# Design review: a nanobody against a bacterial ABM domain-containing protein

## The starting design and how it sits

The starting design is a nanobody (VHH) that rests its CDR2 and CDR3 loops on a helix and a neighbouring strand of its target, a bacterial ABM domain-containing protein. All structures are computed, and every change in binding described here is a prediction rather than a measurement.

Target sequence: MSVCRITTLTMKSKKGADDMVQNYVSTAASKFPEAEQLLQIRADDTTVIAISLYEDYAAMERADAQRNQSIDTNNDIESVDKKVGTVELNHS

Starting nanobody: QVQLVESGGGLVQPGGSLRLSCAASGFDFDKYGMNWVRQPPGKGLEWVSGIGAYLGHTVYADSVEGRFTIIRDNDKKMVYLQMTSLKTEDTAVYYCAKDKDEGTVSRYGNQWHEGQGTQVTVSS

Numbering is sequential along each chain and follows no antibody scheme. In CDR2, the backbone of binder residues 54 to 57 hydrogen-bonds to Glu61 on the target helix. In CDR3, Asp99 and Asp101 form salt bridges with lysines on the target strand, while Arg107 and Tyr108 meet target Asp72. Each mutant is built on the best design so far, called the current lead, and compared with it.

## The helix around Glu61 and the loops facing it

The first mutant combines Ala53Val, Leu55Ile and Asp101Thr. Ala53 only grazes target Glu61, and Leu55 lies against target Ala58, Glu61 and Arg62. Asp101 pairs with target Lys82 and Lys83 and touches Val84. The mutant comes out far behind in the prediction, with no reliable binding pose. Crowding by branched side chains or the loss of salt bridges could be responsible.

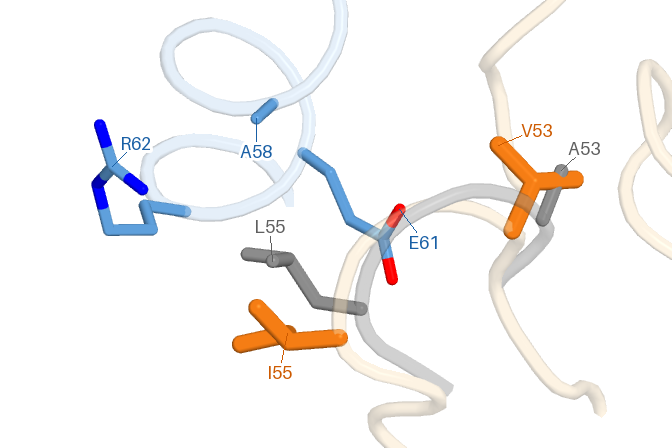
Leu55Ile and Ala53Val are laid onto the earlier pose, with old side chains gray, new ones orange, and target Ala58, Glu61 and Arg62 blue. The close-ups each come from a single predicted structure, whose polar contacts are dashed; the discussion ignores those that don't recur across predictions.

Leu55Val shortens the same leucine, and Glu102Pro replaces a glutamate that touches and hydrogen-bonds to target Tyr57. This pair outperforms the starting design in silico and becomes the current lead. Val55 keeps the leucine's contacts, and Pro102 rests on Tyr57 without the hydrogen bond. Binder Ala53 gains a backbone hydrogen bond to target Glu61 and Tyr54 reaches target Ala58, while Thr104 loses its bond to target Lys82. Valine may let CDR2 settle closer and proline may stiffen CDR3, but neither effect is isolated.

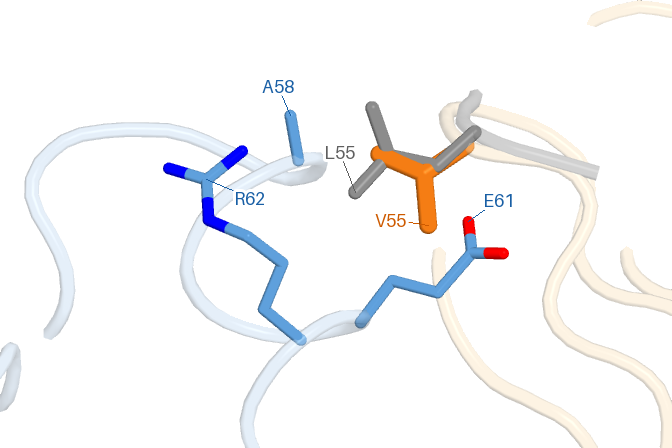
Leu55Val is shown with target Ala58, Glu61 and Arg62.

Gly52Tyr puts a ring where glycine makes only marginal contact with target Glu61. The mutant underperforms heavily in silico and cannot be placed with confidence. There is probably too little room for tyrosine at the base of this loop.

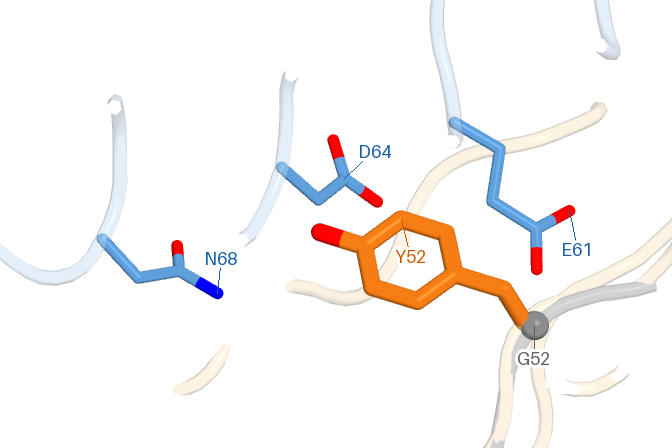
Gly52Tyr is overlaid on the earlier pose near target Glu61, Asp64 and Asn68.

## The two ends of the helix: Tyr57 and Asp72

Tyr54Trp and Tyr108Thr change both ends of the interface. Tyr54 leans on target Tyr57 and Ala58, while Tyr108 covers target Ile71 and Val80 and hydrogen-bonds to Asp72. The prediction puts this mutant far behind, without a dependable pose. Threonine is probably too short to do the work of Tyr108, though the larger tryptophan may also fit poorly.

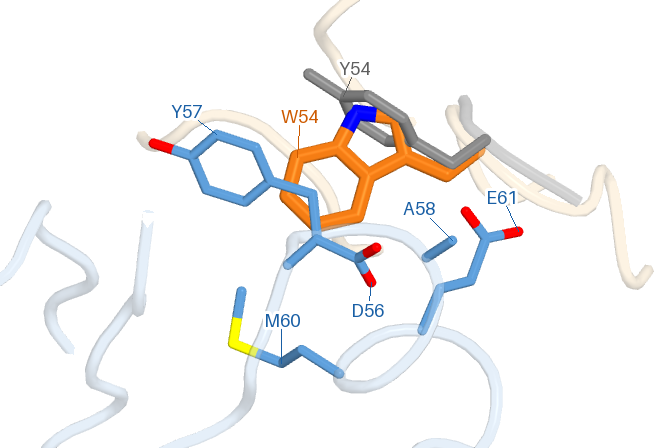
Tyr54Trp is set on the earlier pose beside target Tyr57, Ala58 and Glu61.

Gly52Asp, Arg107Lys and Tyr108Arg come together. They replace the glycine near target Glu61, the arginine paired with target Asp72, and the tyrosine over target Ile71 and Val80. In silico the mutant underperforms by a wide margin, and no convincing complex emerges. An acid beside Glu61 and a charge on a nonpolar patch are both plausible causes.

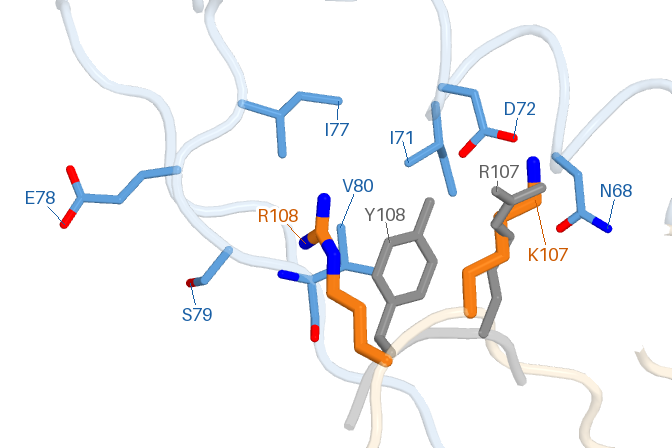
Tyr108Arg and Arg107Lys are laid onto the earlier pose near target Asn68, Ile71, Asp72 and Val80.

Tyr54Arg and Pro102Thr replace two binder residues that both rest on target Tyr57. This mutant comes out far behind in the prediction, its position on the target unresolved. More polar side chains may cover the target's ring less well, although the share of each is unknown.

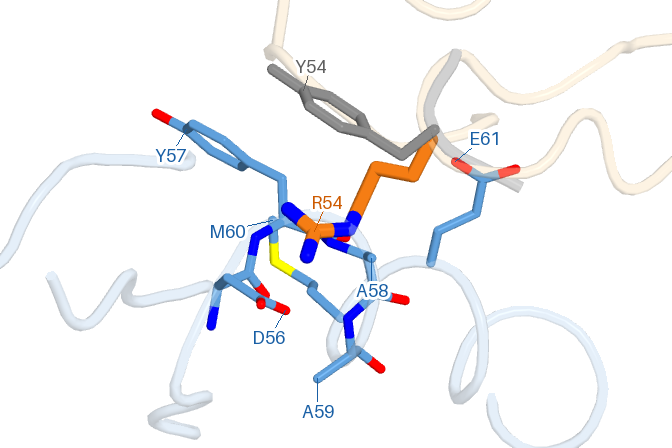
Tyr54Arg is overlaid on the earlier pose with target Tyr57, Ala58 and Glu61.

Tyr54Ile exchanges the ring on target Tyr57 and Ala58 for a branched chain, and Asp101Gln neutralises the partner of target Lys82 and Lys83. The pair underperforms in silico. Ile54 keeps the tyrosine's contacts, and Gln101 lies along the strand and hydrogen-bonds to the backbone of target Val84. Binder Pro102 and Thr104 gain contacts, but Val55 leaves target Arg62 and Tyr108 loses its bond to target Asp72. Those losses, or the missing salt bridges, may outweigh the gains.

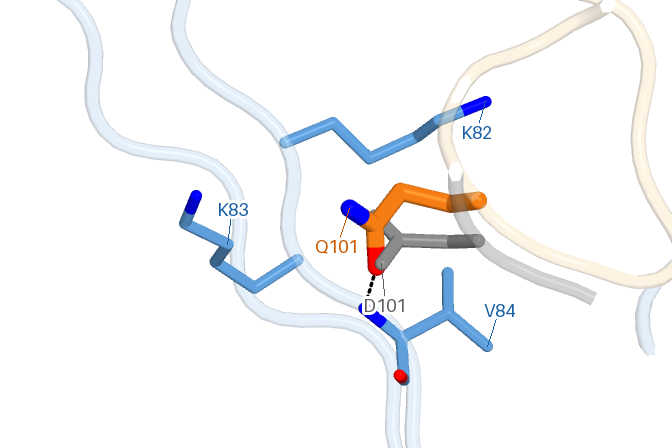
Asp101Gln is shown with target Lys82, Lys83 and Val84.

Tyr54Thr alone puts a small polar residue in place of the ring on target Tyr57 and Ala58. It comes out behind in the prediction. Thr54 adds a hydrogen bond to target Glu61 but no longer reaches Tyr57, and the contacts of binder Val55 with Arg62 and Tyr108 with Asp72 suffer the same losses as before. Nonpolar reach at position 54 appears to be worth more than an extra hydrogen bond.

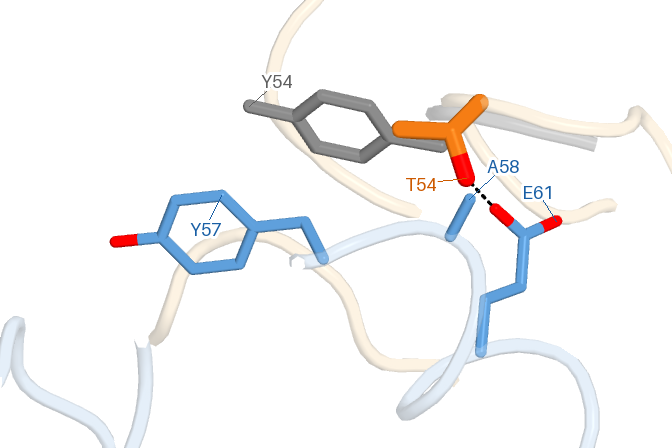
Tyr54Thr is shown with target Tyr57, Ala58 and Glu61.

## Between Asp64 and the strand

The next mutant carries Tyr54Gln, Thr104Asp and Tyr108Trp. In the current lead, Thr104 hydrogen-bonds to target Asp64 and touches Lys82, while the two tyrosines cover the patches around target Tyr57 and Ile71. The combination underperforms severely in silico and yields no trustworthy pose. With three contact sites altered, any of them could be the cause.

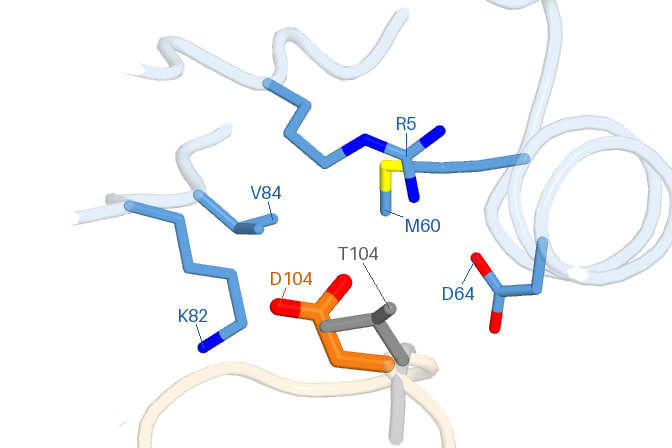
Thr104Asp from this combination is laid onto the earlier pose among target Arg5, Met60, Asp64 and Lys82.

Thr104Asp by itself changes only the threonine between target Asp64 and Lys82. It also comes out far behind in the prediction, with no reliable pose. Aspartate probably cannot donate the hydrogen bond to Asp64 and is repelled by it, despite the nearby lysine. This replacement could account for the previous result, so little can be concluded there about Gln54 or Trp108.

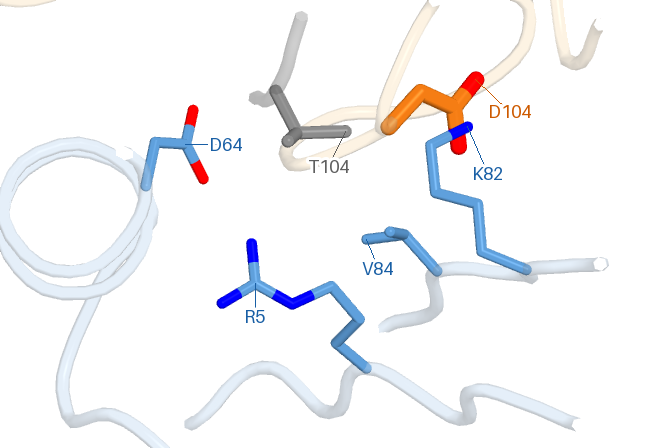
Thr104Asp alone is overlaid on the earlier pose with target Arg5, Asp64, Lys82 and Val84.

Asp101Tyr swaps the acid paired with target Lys82 and Lys83 for an aromatic ring. The mutant comes out ahead in the prediction and is carried forward as the current lead. Tyr101 lies on target Lys83 and Val84. Binder His57 now touches target Asp64, and Ser106 hydrogen-bonds to target Arg67 and Asn68. The salt bridges from binder positions 99 and 101 disappear, as does the contact of Val55 with target Ala58. The ring may suit the nonpolar surface formed by valine and the lysine's carbon chain, and the new helix contacts may also help.

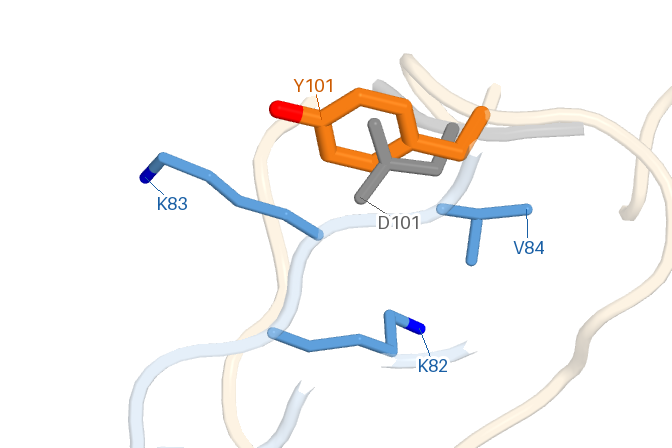
Asp101Tyr is shown with target Lys82, Lys83 and Val84.

Val105Ile adds a carbon to a residue whose backbone hydrogen-bonds to target Asp64. It underperforms the current lead in silico. Ile105 keeps that bond and adds one to target Asn68, but binder His57 loses its packing against target Glu61 and Asp64, and Ser106 loses its bond to target Arg67. The extra bulk may nudge its neighbours out of place.

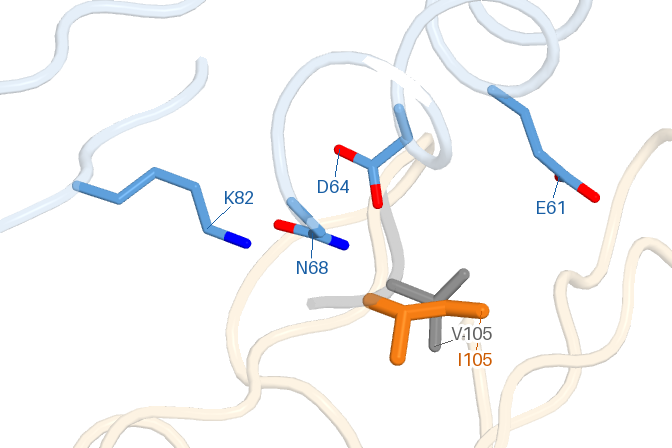
Val105Ile is shown with target Glu61, Asp64, Asn68 and Lys82.

## The loops along the middle of the helix

Gly52Arg and Gly109Glu add charged side chains where one glycine skims target Glu61 and the other skims target Val80, Asp81 and Lys82. The prediction leaves this mutant far behind, with no credible pose. A charge complementary to Glu61 is not enough here, perhaps because one or both sites lack space.

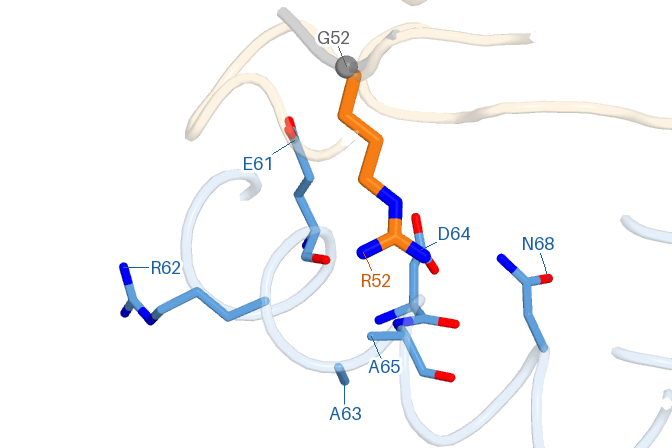
Gly52Arg is set on the earlier pose near target Glu61, Asp64, Ala65 and Asn68.

Gly52Met places a neutral chain near target Glu61, while Pro102Glu returns the residue on target Tyr57 to glutamate. The mutant underperforms greatly in silico and has no well-defined placement. The starting design accommodates Glu102, so suspicion falls mainly on Met52, although losing the proline may contribute.

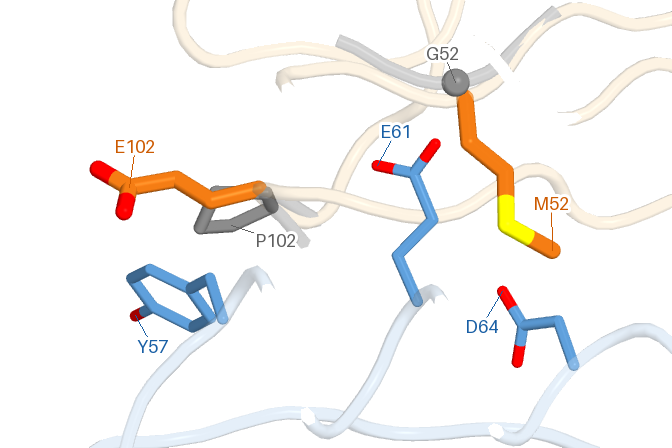
Pro102Glu and Gly52Met are laid onto the earlier pose with target Tyr57, Glu61 and Asp64.

Gly103Tyr enlarges a residue that lightly brushes target Tyr57, Met60, Glu61 and Asp64. It comes out far behind in the prediction, and its pose is uncertain. The loop probably passes too close to the helix to admit a ring, or needs a backbone shape that glycine allows.

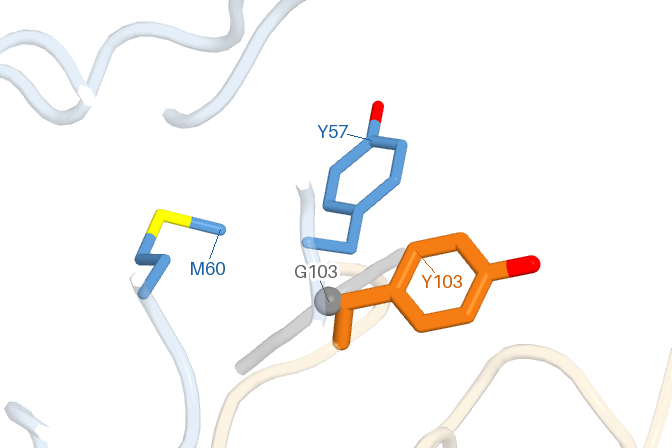
Gly103Tyr is overlaid on the earlier pose beside target Tyr57 and Met60.

Tyr54Met, His57Leu and Ser106Asp span both loops. Tyr54 rests on target Tyr57 and Ala58, binder His57 lies against target Glu61, Asp64 and Ala65, and Ser106 hydrogen-bonds to target Arg67 and Asn68. The mutant outperforms the current lead in silico and takes its place. Met54 keeps the tyrosine's contacts and also packs against Glu61, Leu57 preserves those of the histidine, and Asp106 forms salt bridges with target Arg67 and Lys82. Binder Tyr101 gains contact with Lys82 and Val105 a backbone bond to Asn68, while Tyr108 stops packing against target Asp72 and Asn110 loses a bond to Lys82. Charge pairing and the fit of a flexible methionine are plausible reasons, but no single replacement can be credited.

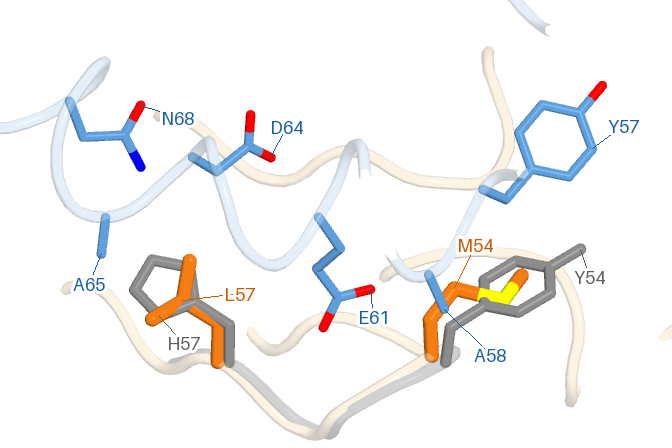
His57Leu and Tyr54Met are shown with target Tyr57, Ala58, Glu61, Asp64 and Ala65.

## The whole interface

The best design carries Tyr54Met, Leu55Val, His57Leu, Asp101Tyr, Glu102Pro and Ser106Asp. It comes out far ahead of the starting design in the prediction, with a confidently modelled interface.

Final nanobody: QVQLVESGGGLVQPGGSLRLSCAASGFDFDKYGMNWVRQPPGKGLEWVSGIGAMVGLTVYADSVEGRFTIIRDNDKKMVYLQMTSLKTEDTAVYYCAKDKYPGTVDRYGNQWHEGQGTQVTVSS

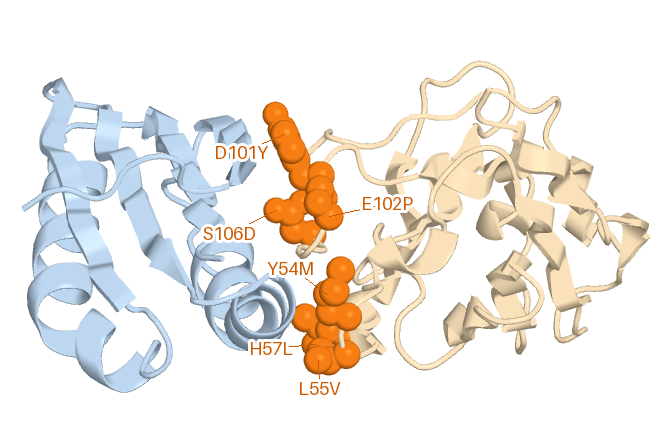
The final complex is shown with the target pale blue, the binder pale orange, and side chains that differ from the start as orange spheres.

The predictions favor a CDR2 whose backbone surrounds target Glu61, supported by nonpolar side chains: a long one such as methionine or tyrosine at 54, valine at 55 and leucine at 57. In CDR3 they favor tyrosine at 101 against the strand, proline at 102 against target Tyr57, and threonine at 104 beside target Asp64. The best design also places an acid at 106 between target Arg67 and Lys82, and retains Arg107 and Tyr108 around target Asp72, Ile71 and Val80. Among the adopted replacements, only Asp101Tyr is supported on its own, and positions 107 and 108 are varied only in combinations.

The predictions disfavor bulk in place of binder Gly52 or Gly103, an acid at 104, isoleucine at 105 and a short polar residue at 54. Overall they favor a binder that stays small where its loops hug the helix, covers the nonpolar patches on either side, and keeps its acids away from target Asp64.